Scientist: What surface does this minibinder cover on its target, a GAF domain-containing protein from unclassified Acidobacteriota?

The target is MGQFNFSELGKKIAIETIASERLQLLVTGMADAFGLEIEDVTVMEETNGVLVFRHPKALSKSTVPITLKSVAGQTFKNNKVYVYNNLNEIQHVELFEQFVRKEGGALPIQRMISCPIPGKNSPRGVLQACRKGKSRDNADPFTRADTDTMISLAKLAGAYLWK

The starting binder is MDRIKVRIYNSPNAEREEELKRLVERTGDPVIASDEFLRRLSPEERRSLRFEIEIEDDDGISTVFVFNPFRGDRLRLR

Predicted complex (target, then binder):
Amino acid sequence: MGQFNFSELGKKIAIETIASERLQLLVTGMADAFGLEIEDVTVMEETNGVLVFRHPKALSKSTVPITLKSVAGQTFKNNKVYVYNNLNEIQHVELFEQFVRKEGGALPIQRMISCPIPGKNSPRGVLQACRKGKSRDNADPFTRADTDTMISLAKLAGAYLWK
Amino acid sequence: MDRIKVRIYNSPNAEREEELKRLVERTGDPVIASDEFLRRLSPEERRSLRFEIEIEDDDGISTVFVFNPFRGDRLRLR
């Protein structure tokens, strides 16, 4: 689970001149790296003091205030990676995945990793990945190896996503 | 070499946070201190525990793991 080919992905993103195609490559790469569906990963960009969802597209009209009240805001404001392996037990954290929940079948989010996208003086945005399940026993925890993977993906995003 | 910081967050729990800090100072090893600290918690404290371990890598990037080890979560540090 942490042996993803970042060199191949980085080369593809770096040469791609179309912004929406760079985003698609990153999103697909994140999903593949964690064995997730596209809908289980998030790309947010900081714009005018808030985080705007660039993926999933269903949330593109939503914003997240940069405060400590959300995982994304906490990630951006503190400029640290956050790994929650108990997310369903934290009642005061807002999650984007609750808004893309499919009718009649959405499973609770149990695990989340949230990583700042590096920028010059402050983060450029936030990447997130989640694992869903009826209980924690049905979703593998995120590990230290997973944080290395996410940090590498975030570095690619910082370098190439919005050039 | 990764730097490891440990913290307990369960408002209000400043006394337990200070206890963990002193255990880290006494043992010189946050992993050993965490194990000793966790063993001393009451059943009530174990149910509501929000435990944080922050790991700073050689590049200066910090990762904070938020979990409750008594509710089936584990973090492999070594």
């Amino acid at each position: 689970m942490g042996q993803f080919n970042f060199s191949e992905l980085g080369k593809k993103i770096a040469i791609e001149t179309i912004a929406s195609e760079r985003l698609q490559l990153l999103v697909t790469g994140m999903a593949d790296a964690f064995g997730l569906e596209i809908e289980d990963v998030t790309v947010m960009e900081e714009t005018n003091g808030v985080l705007v969802f660039r993926h999933p597209k269903a949330l593109s009209k939503s914003t997240v205030p940069i405060t400590l009240k959300s995982v994304a805001g906490q990630t951006f404001k503190n400029n640290k990676v956050y790994v929650y392996n108990n997310l369903n037990e934290i009642q005061h954290v807002e999650l984007f995945e609750q808004f893309v929940r499919k009718e009649g079948g959405a499973l609770p989010i149990q695990r989340m990793i949230s990583c700042p996208i590096p920028g010059k003086n402050s983060p450029r945005g936030v990447l997130q990945a989640c694992r869903k399940g009826k209980s924690r026993d049905n979703a593998d925890p995120f590990t230290r190896a997973d944080t290395d993977t996410m940090i590498s993906l975030a570095k690619l995003a910082g370098a190439y996503l919005w050039k | 070499m990764d730097r490891i910081k440990v913290r307990i967050y369960n408002s209000p729990n400043a006394e337990r946070e200070e206890e963990l800090k002193r255990l880290v100072e006494r043992t010189g090893d946050p992993v050993i201190a965490s194990d000793e600290f966790l063993r001393r918690l009451s059943p009530e404290e174990r149910r509501s525990l929000r435990f944080e371990i922050e790991i700073e890598d050689d590049d200066g990037i910090s990762t904070v793991f938020v979990f409750n080890p008594f509710r089936g979560d584990r973090l492999r540090l070594r």

Colleague: It covers an exposed strand edge and the neighboring helix and loops. The binder's third strand pairs with the backbone of target Val81 and Val83, with salt bridges nearby. Every judgment of binding here comes from a predicted interface, so structures and outcomes alike are computed, not measured.

Scientist: What do Ser62Val, Phe65Leu and Asp73Phe do? Ser62 lies against target Lys80, Phe65 against target Val83, Thr143, Arg144 and Thr147, and Asp73 pairs with target Arg111 and Arg136.

Colleague: Predicted affinity falls. In a different pose, Val62 adds strand contacts, but Leu65 moves to target Asn86 and Phe73 cannot form salt bridges. Those losses probably outweigh the gain.

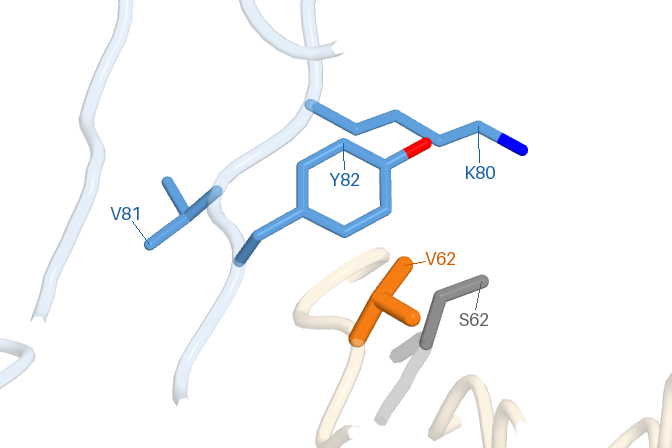
Ser62Val near target Lys80, Val81 and Tyr82, with the old side chain gray, the new orange and the target blue. In every panel, a dashed line is a polar contact in that particular model; some don't hold up in repeat predictions, and the text doesn't count them.

Scientist: And Arg50Lys, Glu54Phe and Arg71Asn? Arg50 hydrogen-bonds to target Tyr84, while Glu54 and Arg71 pair with target Lys80 and Glu89.

Colleague: This is a poorer predicted binder. All three links disappear as the pose shifts, suggesting that these polar contacts collectively help.

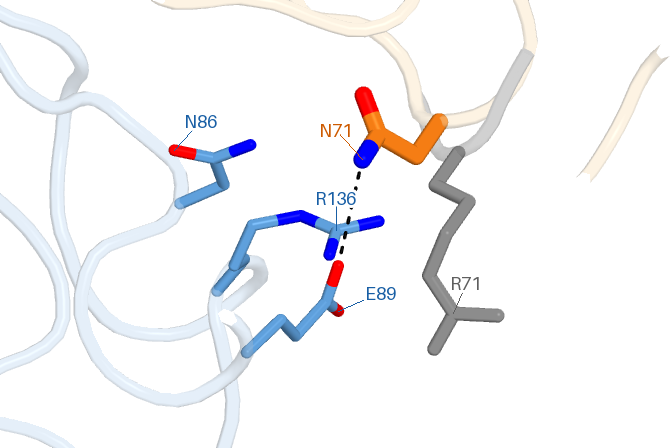
Arg71Asn near target Asn86, Glu89 and Arg136.

Scientist: What about Glu54Val, Asp57Met and Thr63Trp? Glu54 has its salt bridge, Asp57 has no stable partner, and Thr63 rests on target Val81 and Thr147.

Colleague: They are predicted to be strongly deleterious. No reliable pose emerges, so I can only infer that tryptophan crowds the site, compounding the lost charge.

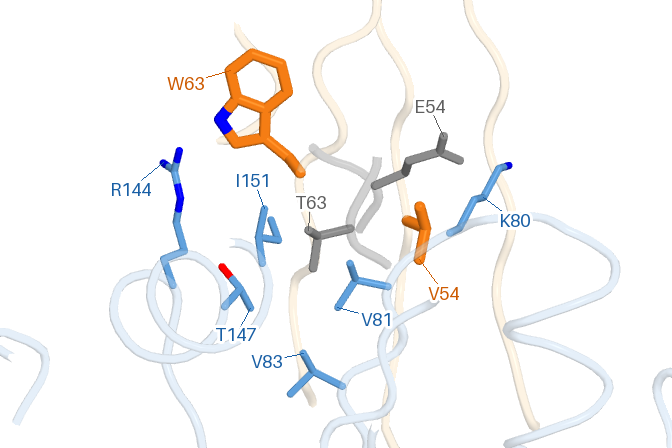
Thr63Trp and Glu54Val overlaid on the earlier pose, near target Lys80, Val81 and Thr147.

Scientist: This round has Glu54Arg, Ile55Val and Leu75Phe. Glu54 faces target Lys80, Ile55 touches target Arg144, and Leu75 has no lasting contact.

Colleague: Predicted affinity drops. Val55 keeps its contact and Phe75 finds none, but Arg54 puts a positive charge beside target Lys80. Repulsion is the likeliest explanation.

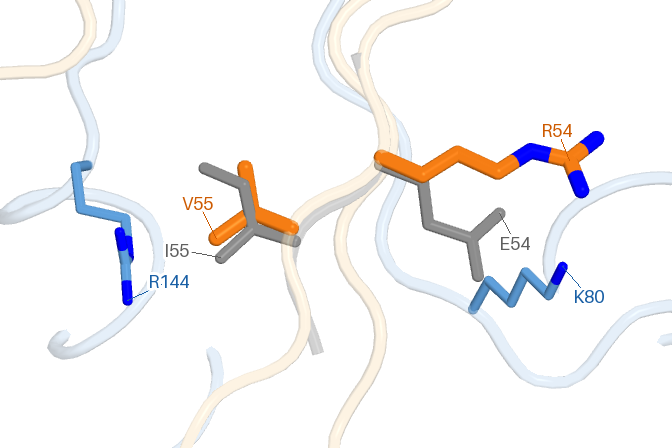
Glu54Arg and Ile55Val beside target Lys80 and Arg144.

Scientist: How do Glu54Lys, Phe65Leu and Phe67Leu fare? They replace that same acid, the ring on target Val83, and a ring grazing target Asn86.

Colleague: The design is far less likely to bind, by the model, and its placement is uncertain. Charge reversal and reduced aromatic packing may both contribute.

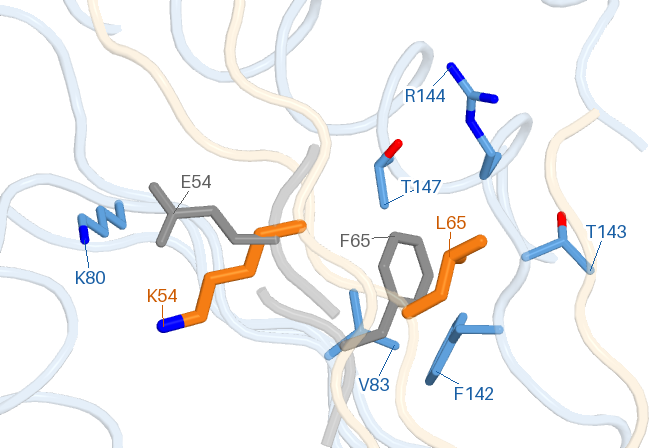
Phe65Leu and Glu54Lys overlaid on the earlier pose, near target Lys80, Val83 and Arg144.

Scientist: And Phe65Trp, Val66Ser and Arg74Asp? Phe65 sits between the target's strand and helix, Val66 contacts target Val83 and Tyr84, and Arg74 has no regular partner.

Colleague: Predicted affinity rises sharply, making this the baseline. Trp65 keeps the old packing and adds target Phe142, while Ser66 preserves valine's contacts. The pose shifts, bonding binder Gly28 to target Arg144 but sacrificing polar links from binder Arg50, Asp59 and Arg71. The larger ring plausibly fills the site better, though its effect isn't isolated.

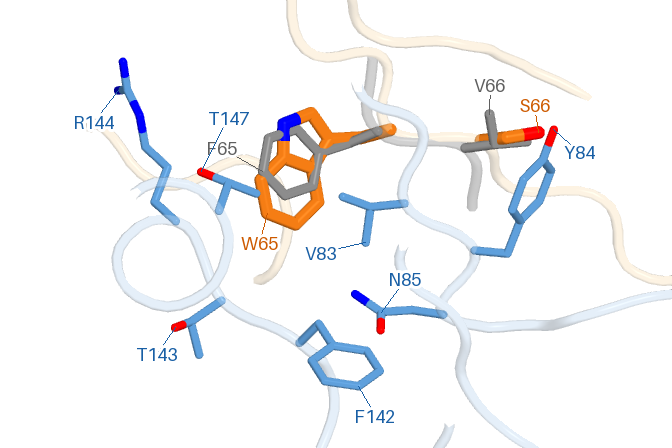
Phe65Trp and Val66Ser near target Val83, Tyr84, Phe142 and Arg144.

Scientist: What follows from Val31Pro, Trp65Tyr and Asp74Arg? Val31 brushes target Asn85 and Phe142, Trp65 packs as you describe, and Asp74 is unengaged.

Colleague: A much poorer predicted binder. None of the new residues holds a contact, and binder Gly28 loses its bond. Tyrosine may fit less well, and proline may disturb the binder's second helix.

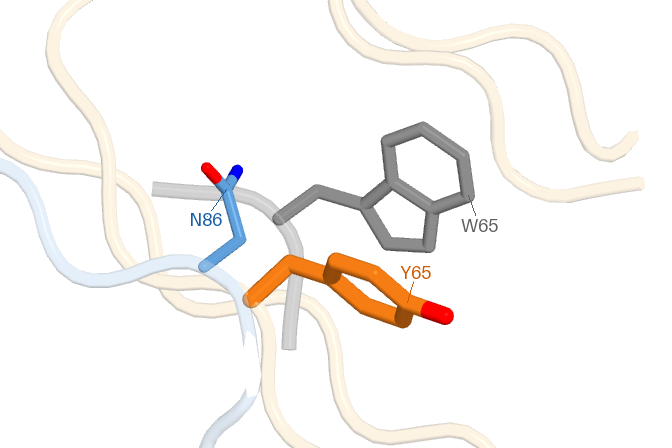
Trp65Tyr near target Asn86, with the old binder overlaid on the new pose.

Scientist: Then Asp74Trp, Leu75Asn and Arg78Asn? Of these, only Leu75 now touches the target, at Tyr84.

Colleague: They are predicted to be neutral, so the baseline stays. The new residues only skim the target around Val71 and Glu94, perhaps trading one modest contact for others.

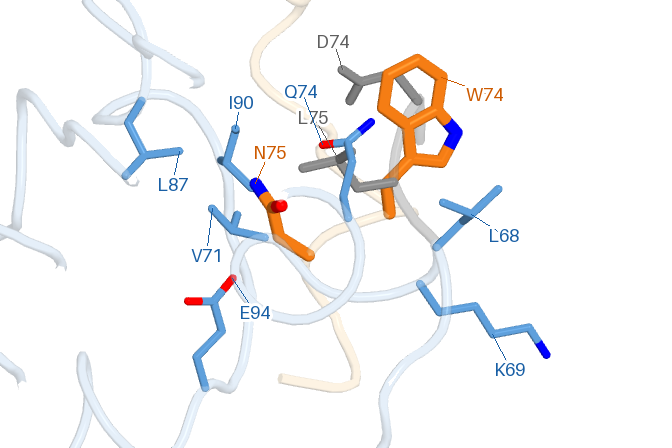
Leu75Asn and Asp74Trp near target Val71 and Glu94, with the old binder superimposed.

Scientist: What of Glu54Lys, Phe70Leu and Leu77Ala? Glu54 still has its salt bridge, Phe70 grazes target Asn88, and Leu77 lacks a stable contact.

Colleague: Modelled affinity falls. Contacts at binder positions 70 and 77 are unchanged, which points to repulsion between Lys54 and target Lys80.

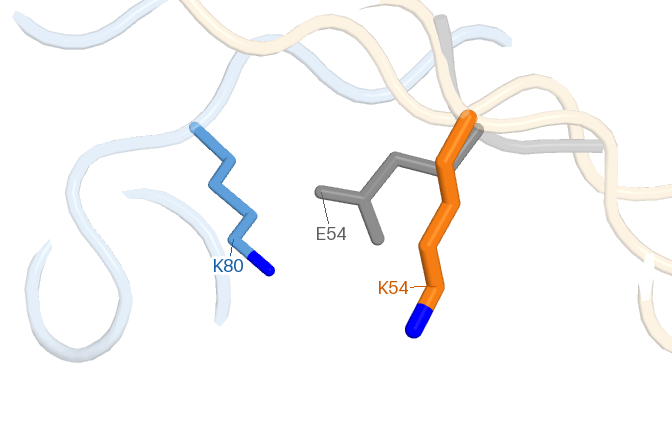
Glu54Lys beside target Lys80.

Scientist: And Thr63Val, Asn68Asp and Gly72Ala? Thr63 meets target Val81 and Thr147, Asn68 brushes target Asn86, and Gly72 skims target Asn88 and Ile90.

Colleague: Together they are predicted to be strongly deleterious. Val63 packs as before, Ala72 loses contact, and Asp68 pairs with target Arg136 but approaches the target's acidic Glu89. Despite new bonds to target Asn86, the shifted pose sheds contacts with target Arg144 and Phe142, possibly because of the loop mutations.

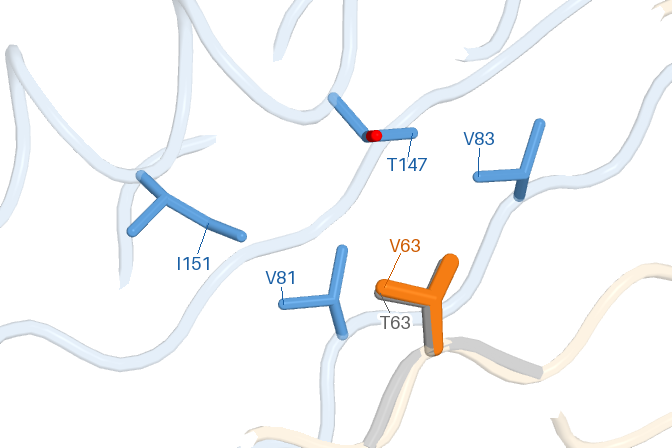
Thr63Val among target Val81, Val83, Thr147 and Ile151.

Scientist: How about Ile55Leu, Thr63Met and Arg76Met? Ile55 leans on target Arg144, Thr63 on target Val81 and Thr147, and Arg76 lightly touches target Lys69, Ile90 and Gln91.

Colleague: Binding is less likely, by the model. Both methionines gain contacts, but Leu55 loosens, binder Gly28 loses its bond and binder Trp65 leaves target Phe142. The new packing seems to displace more useful interactions.

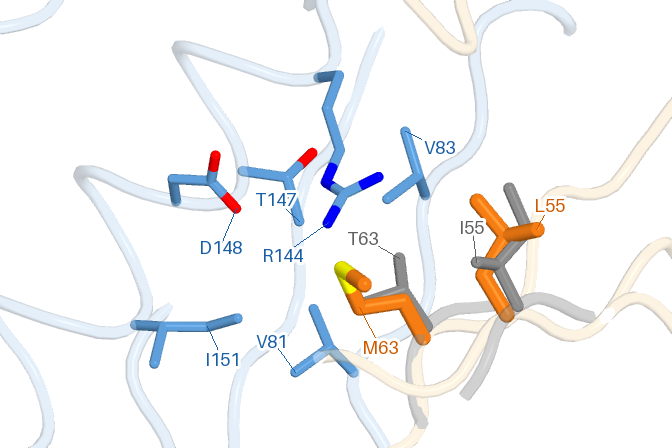
Thr63Met and Ile55Leu near target Val81, Arg144 and Ile151.

Scientist: This round brings Pro30Leu, Arg71Trp and Arg76Leu. Pro30 rests on target Arg144, while both arginines only graze target loops.

Colleague: Predicted affinity falls steeply. Trp71 engages target Glu89 and Arg136, and Leu76 reaches target Pro141, Thr143 and the Arg144 backbone. However, binder positions 28, 30 and 55 all release that arginine, which probably costs more.

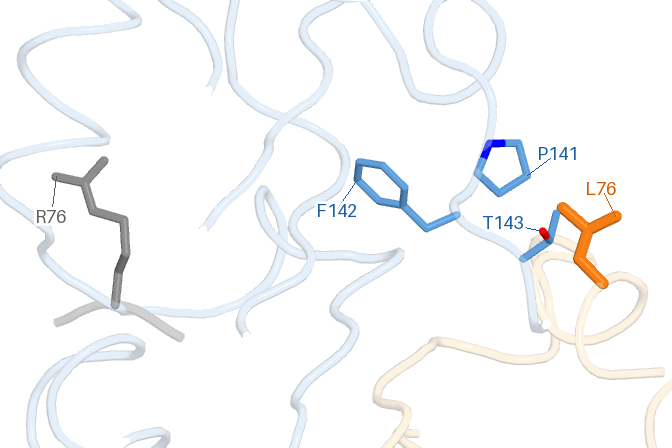
Arg76Leu near target Pro141, Phe142 and Thr143, with the old binder superimposed.

Scientist: What about Val31Asn and Arg76Lys? Val31 makes glancing contact with target Asn85 and Phe142, as Arg76 does around target Ile90.

Colleague: This is a better predicted binder and becomes the baseline. In a shifted pose, Asn31 hydrogen-bonds to target Asn85 and the backbone of target Phe142, while Lys76 merely brushes target His92. The new bonds are the likelier cause.

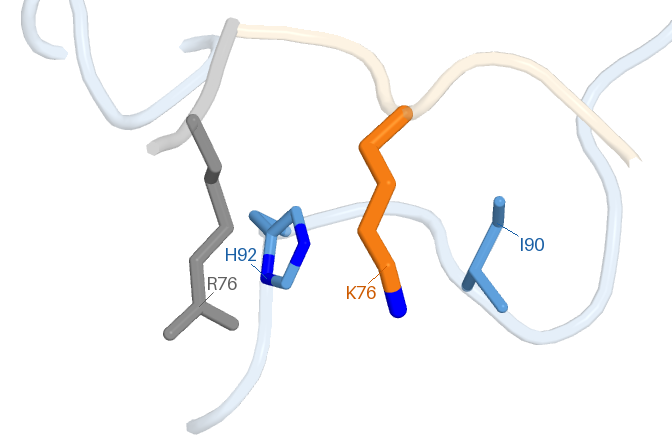
Arg76Lys near target Ile90 and His92, with the old binder superimposed.

Scientist: And Asn31Asp with Asp74Asn? Asn31 makes those two bonds, and Asp74 has no steady partner.

Colleague: The pair is predicted to be deleterious. Asn74 grazes target Lys69, and Asp31 keeps only the bond to target Asn85. Asparagine can donate a hydrogen bond to a backbone carbonyl and aspartate cannot, which may explain the loss.

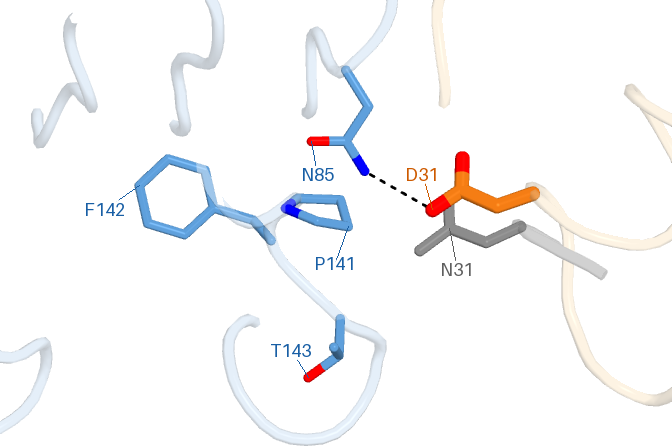
Asn31Asp near target Asn85 and Phe142.

Scientist: What happens with Glu54Gln, Ile61Phe and Asp74Arg? Glu54 pairs with target Lys80, Ile61 lies on target Ile151, and Asp74 remains free.

Colleague: The model makes binding far less likely and gives no dependable pose. Contacts cannot explain this, though lost charge and added bulk are both plausible causes.

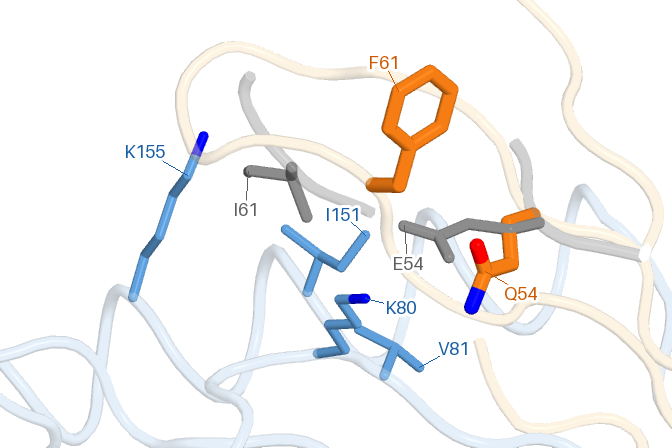
Ile61Phe and Glu54Gln overlaid on the earlier pose, near target Lys80 and Ile151.

Scientist: And Ile32Val, Thr63Val and Phe67Val? Ile32 holds no contact, Thr63 sits on target Val81 and Thr147, and Phe67 skims target Asn86.

Colleague: They are predicted to be beneficial and are carried forward. Val32 stays unengaged, Val63 keeps threonine's partners, and Val67 settles against target Asn86. Binder Asn68 and Pro69 gain contacts along target Asn86, Leu87 and Asn88, although Trp65 loses target Phe142. Valine at 67 may let the loop lie closer. Thr63Val also appears in a much poorer round, so its companions seem to matter.

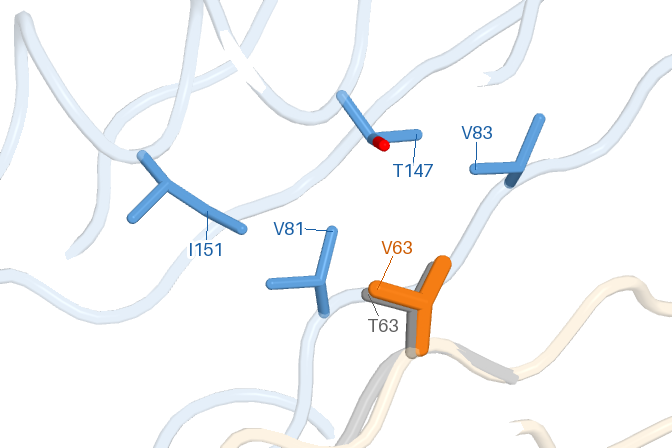
Thr63Val near target Val81, Val83, Thr147 and Ile151.

Scientist: Which design is best overall?

Colleague: That one, a far better predicted binder than the start. It carries Val31Asn, Ile32Val, Thr63Val, Phe65Trp, Val66Ser, Phe67Val, Arg74Asp and Arg76Lys.

Its sequence is MDRIKVRIYNSPNAEREEELKRLVERTGDPNVASDEFLRRLSPEERRSLRFEIEIEDDDGISVVWSVNPFRGDDLKLR

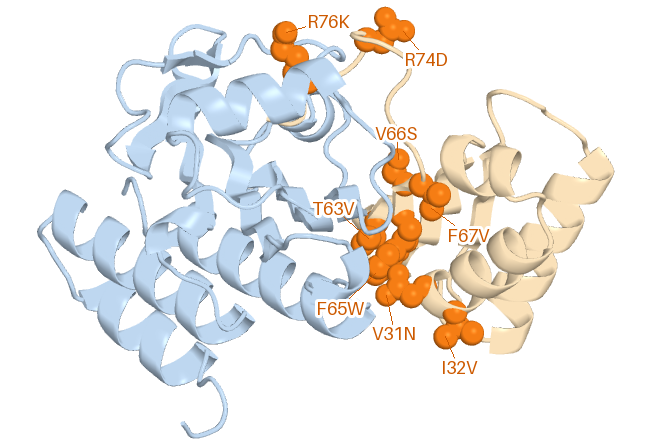
The final complex, with the target pale blue, the binder pale orange and side chains that differ from the start as orange spheres.

Scientist: So what does this target want from a binder?

Colleague: The predictions favor a strand, binder positions 62 to 66, paired with target Val81 and Val83. Around it they favor tryptophan at 65, compact side chains at 63 and 67, an acid at 54 facing target Lys80, and asparagine at 31. Binder Gly28, Pro30 and Ile55 hold target Arg144, Ile61 covers target Ile151, and the binder's tail adds backbone bonds around target Val71.

They disfavor removing or reversing the charge at 54, bulk at 63, leucine or tyrosine at 65, and peripheral contacts gained by loosening the hold on target Arg144. Because the mutations come in groups, each preference remains an inference.